Reshaping a minibinder for a Shewanella acetyltransferase

The binder covers the N-terminal strand and a neighboring helical surface of a GNAT family acetyltransferase from Shewanella. Its first strand pairs with the target's strand, and its helix lies alongside.

Target sequence: MHIELFTDRLKLSTLVPNDKANFVAMQTDVGVNRYVRVCESLPQVEAKFEARLVPWEFESGEWLTLVIETLEGDFVGYTGFHQDCALSRRAEVGYMLSPAMSGRGFATEATRAVIDWGAHLFDIHKFVAWCSEQNLGSRAVLERLGFQLEGVLKSHSLIGDEWHNDCVYGLLADERGDVN

Starting binder: SERRQIVILTFDNGLRIRVIMVRDLENKKPTFEVYMTKDGKTHYAELDKEEAREVVRDLILKEREQ

All structures and outcomes here are computed, so experiments might show something different. Each candidate is made from the baseline, the best design so far, and compared with it.

1. What does I6L do in the binder's first strand? Prediction: affinity is about unchanged, and the baseline stays. Either residue forms a backbone hydrogen bond with target F6, a link that needs no particular side chain.

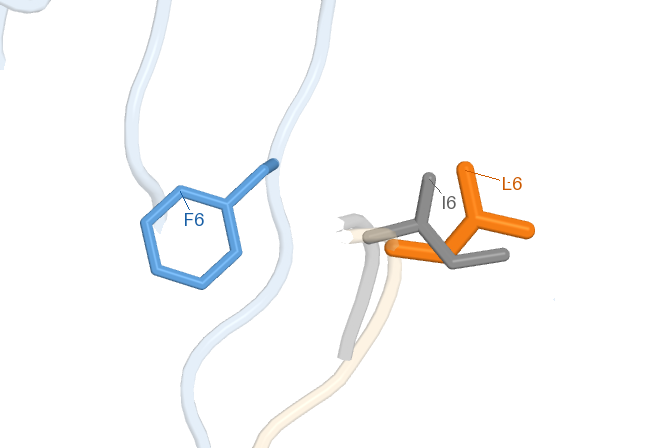
I6L beside target F6, with the old side chain gray, the new one orange and the target blue. These views use one predicted model apiece and draw its polar contacts as dashes; the text follows the consensus of the predictions, so the two can differ.

2. How do Q5R and R18K in the strands combine with R57K in the helix? Prediction: binding is weaker, so none is kept. The pose shifts, and binder R5 leaves target F6 for a salt bridge with target D116. Binder K57 loses arginine's hold on target H120 and only grazes target L121, while position 18 has no lasting contact either way.

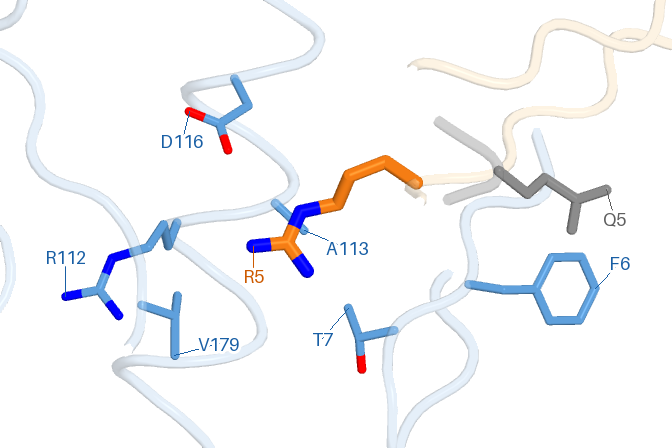
Q5R near target F6, A113 and D116, with the old binder overlaid on the new pose.

3. What if Q5R comes with R4Y in the first strand and R64K in the helix? Prediction: this candidate scores far below the baseline. Binder R5 again reaches target D116 in a shifted pose, but the uncharged Y4 gives up a salt bridge with target D8. Position 64 switches from target E59 to E57.

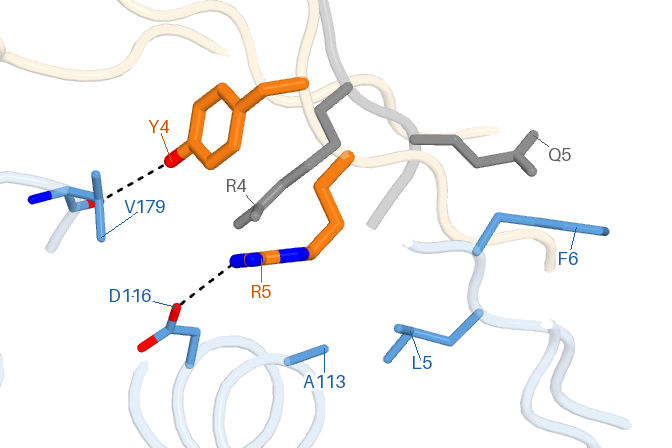
Q5R and R4Y near target F6, A113 and D116, with the old binder overlaid on the new pose.

4. How does the first strand respond to I6W, I8R and T10W? Prediction: affinity decreases. Binder R8 gains a salt bridge with target E4, and binder W10 lies across target H2, I3 and E4. However, the pose shifts and the backbone bond to target F6 disappears, suggesting that the added bulk disturbs strand pairing.

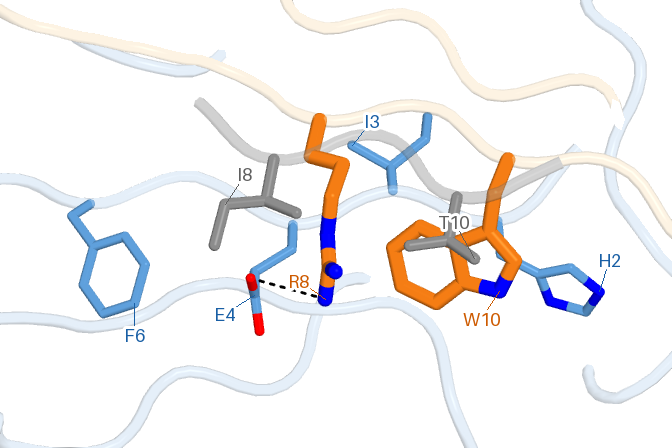
I8R and T10W along target H2, I3, E4 and F6.

5. Does Q5K alone make a difference? Prediction: it scores about level with the baseline and is not kept. Lysine rests against target F6 as glutamine does, without forming a salt bridge.

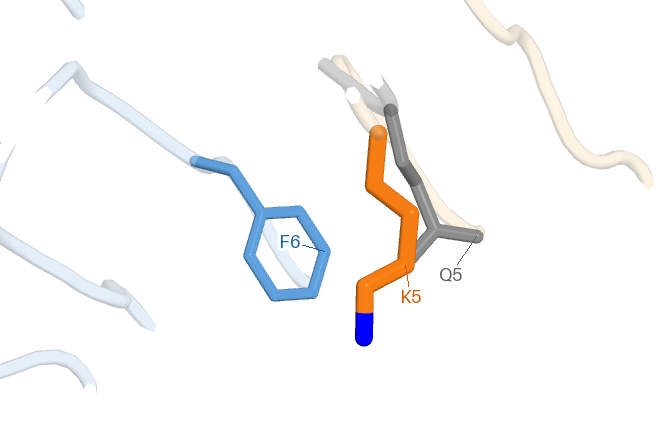
Q5K next to target F6.

6. What follows from A52Y in the binder's helix? Prediction: binding is stronger, and this becomes the baseline. Alanine makes no lasting contact, whereas tyrosine reaches target H120 and L121, plausibly filling a gap with its ring. The pose shifts, bringing binder V7 against target W117 and parting binder R4 from target D8.

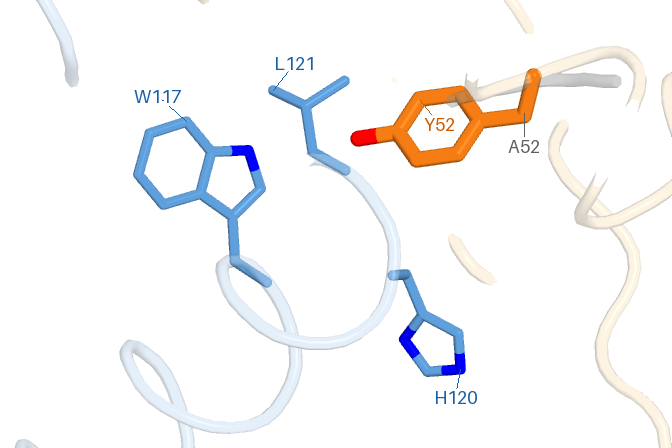
A52Y near target W117, H120 and L121, with the old binder overlaid on the new pose.

7. How does R57K fare by itself? Prediction: it is expected to reduce affinity. In this baseline, binder R57 forms a salt bridge with target E59 and lies against target L121 and F122. Lysine only brushes that leucine, so arginine's reach and broad tip seem to matter beyond its charge.

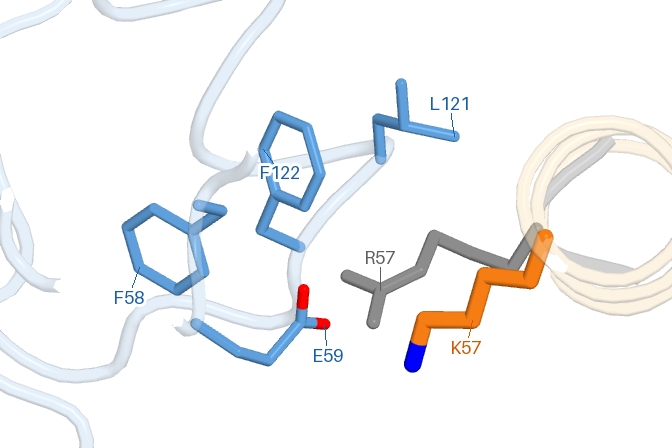
R57K among target E59, L121 and F122.

8. What happens with the strand replacements Q5R, I6K and R23K? Prediction: affinity increases, and all three join the baseline. Binder R5 forms a salt bridge with target D116, while binder K6 preserves the contacts with target F6. Binder R23 sits near the like charge of target R176, whereas K23 pairs with target D116 and touches target V179. Better charge matching is a likely cause, but no single replacement can take the credit, and Q5R also appears in candidates that score lower.

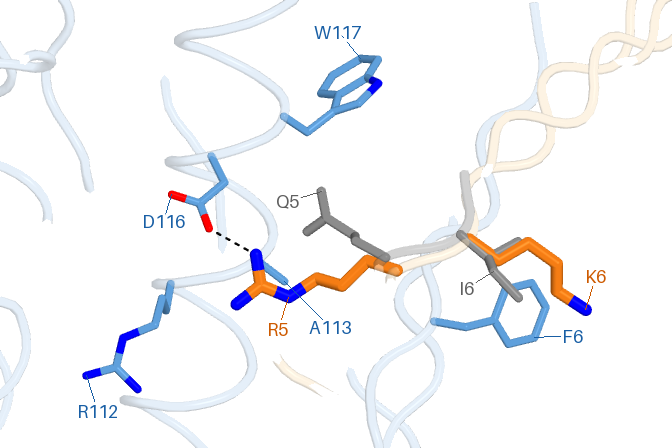
Q5R and I6K near target F6, A113, D116 and W117.

9. What is the effect of R64K alone? Prediction: binding is about the same, so arginine stays. Lysine loses the salt bridge with target E59 but keeps the one with target E57, which may be enough here.

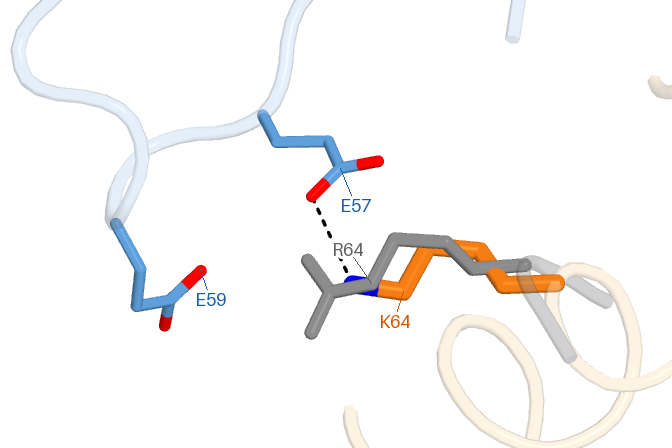
R64K beside target E57 and E59.

10. Does S1G, at the binder's tip, matter? Prediction: it scores below the baseline. Serine's backbone hydrogen bond to target D8 is lost, as are binder K23's contacts with target D116 and V179. Glycine's flexibility may loosen this end of the interface.

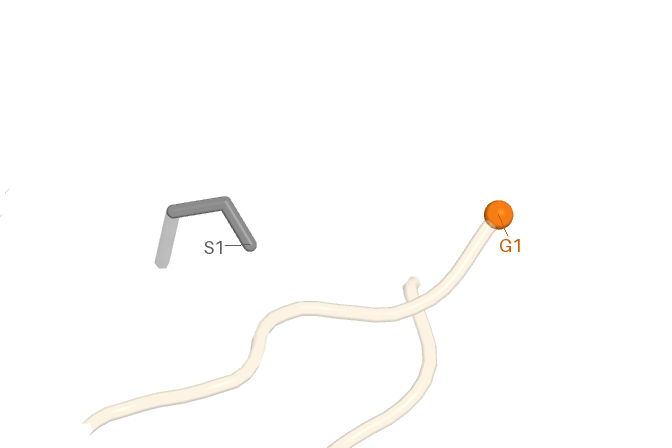
S1G with the old binder overlaid on the new pose and no target residue near enough to draw.

11. What comes of reversing a helix charge with R57E? Prediction: binding is far weaker. Glutamate loses arginine's contacts with target E59, L121 and F122. Repulsion from target E59 could explain why the penalty exceeds that of lysine.

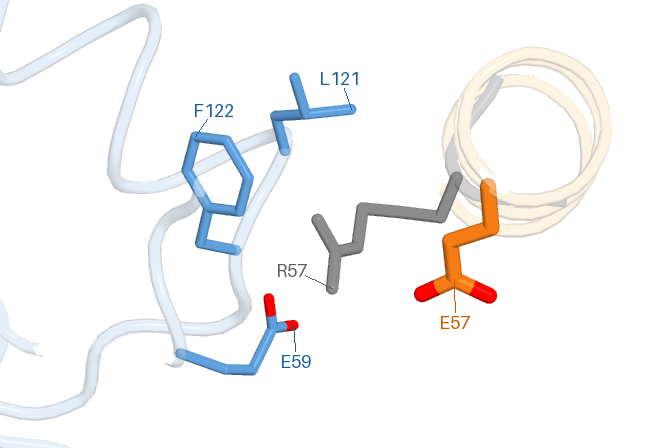
R57E near target E59, L121 and F122.

12. How about E2D in the binder's opening loop? Prediction: affinity is essentially unchanged, and glutamate stays. The shorter aspartate loses the salt bridge with target R112, suggesting that this pair contributes little.

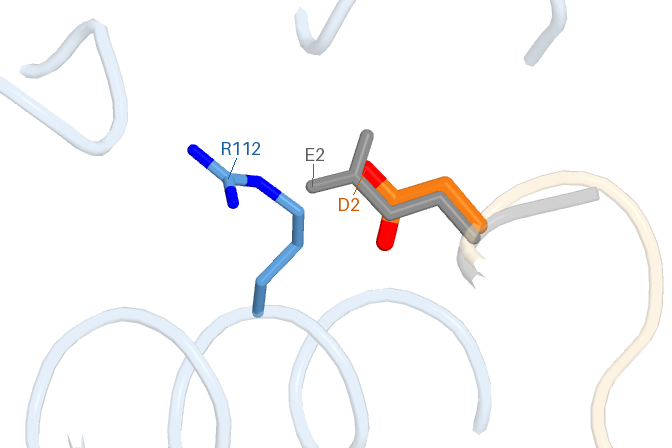
E2D beside target R112.

13. What do I8N and T10N in the first strand do together with R53Y in the helix? Prediction: affinity decreases sharply. The pose shifts, and although both asparagines keep their backbone bonds, position 8 no longer leans on target F6. Binder Y53 touches target H120 and L121 but lacks arginine's salt bridge with target D123 and hydrogen bonds to the backbone of target A119 and H120. Any of these losses could contribute.

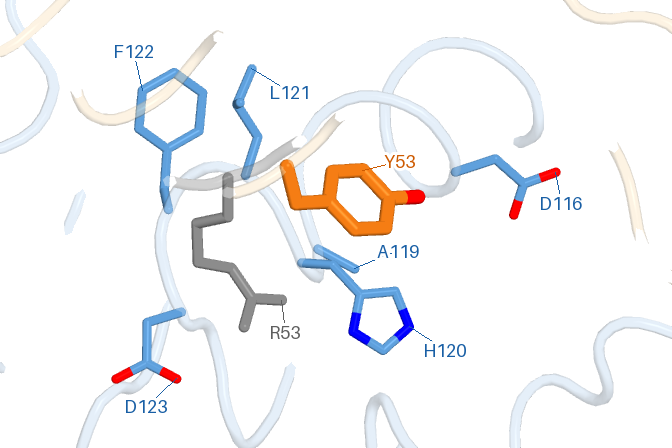
R53Y near target A119, H120, L121 and D123.

14. Where do S1R, R5W and R64T lead? Prediction: together they are expected to reduce affinity. Binder W5 contacts target L5 and W117, but offers target D116 a hydrogen bond in place of a salt bridge. Position 1 releases target D8, and the short T64 loses the salt bridges with target E57 and E59. The new packing apparently cannot compensate.

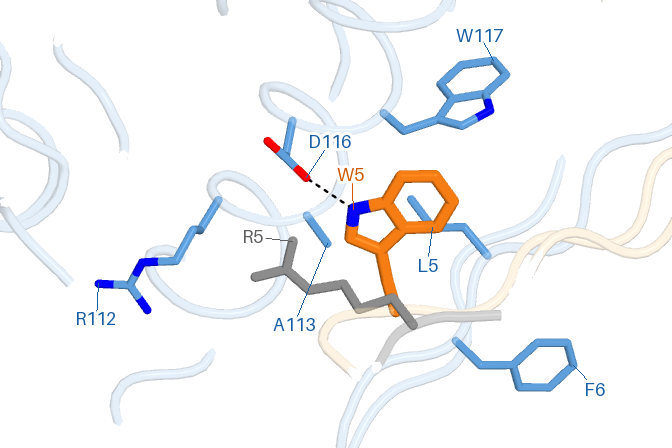
R5W among target L5, D116 and W117.

15. What does T10W do on its own? Prediction: it scores far below the baseline. Tryptophan keeps the backbone bond with target H2 and adds packing against target H2, I3 and E4. Elsewhere, binder S1, I8 and K23 lose contact with target D8, F6 and V179, respectively. Bulk may unsettle the fit, though the contacts do not fully explain so large a drop.

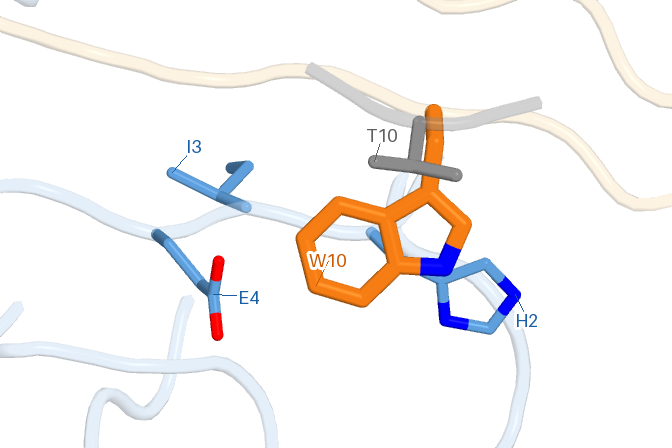
T10W against target H2, I3 and E4.

16. How do L25F in a loop, K28D in the third strand and I60V in the helix play out? Prediction: binding is much weaker. Positions 25 and 28 lose their faint contacts near target D178 and V179, and the smaller valine hardly reaches target M1. Binder D28 might also repel target D178, but the effects cannot be separated.

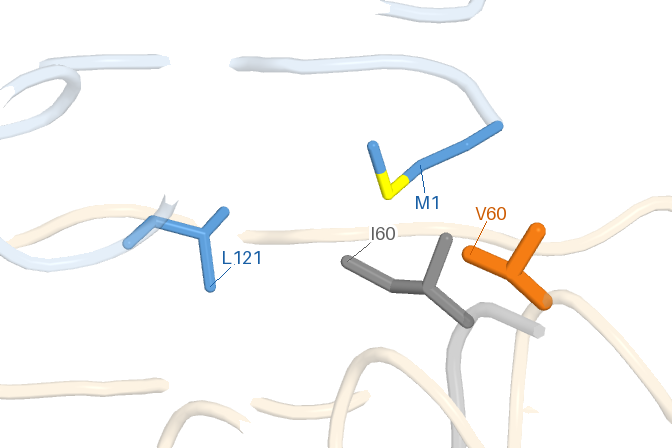
I60V near target M1 and L121.

The best design is candidate 8, which carries Q5R, I6K, R23K and A52Y. Its predicted binding is far stronger than the starting binder's, and its interface is modelled with confidence.

Final binder: SERRRKVILTFDNGLRIRVIMVKDLENKKPTFEVYMTKDGKTHYAELDKEEYREVVRDLILKEREQ

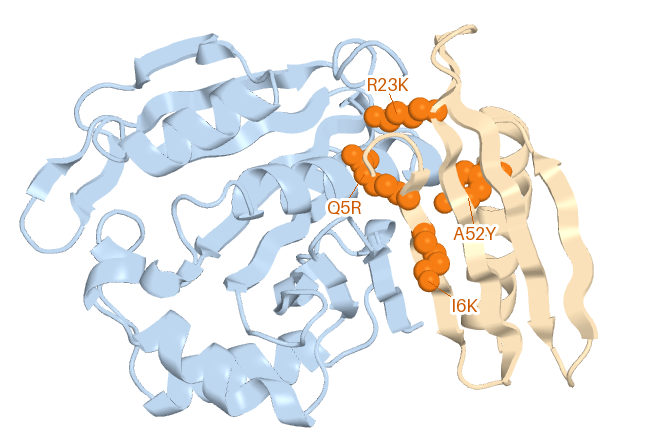
The final complex, with the target pale blue, the binder pale orange and the side chains of Q5R, I6K, R23K and A52Y as orange spheres.

The predictions favor a binder strand whose positions 6, 8 and 10 pair through the backbone with target F6, E4 and H2. Position 6 tolerates some variety, while hydrophobic side chains at 7, 8, 9 and 11 cover the target's strand and its W117. On the binder's helix, they favor tyrosine at 52 against target H120 and L121, and arginine at 57 for target E59, L121 and F122. Either arginine or lysine serves at 64. Evidence from combined replacements also supports positive side chains at 5 and 23 near target D116, and arginine at 53 near target D123.

The predictions argue against tryptophan at 10, glycine at 1, and lysine or glutamate at 57. Added packing appears useful only when the rest of the interface can accommodate it.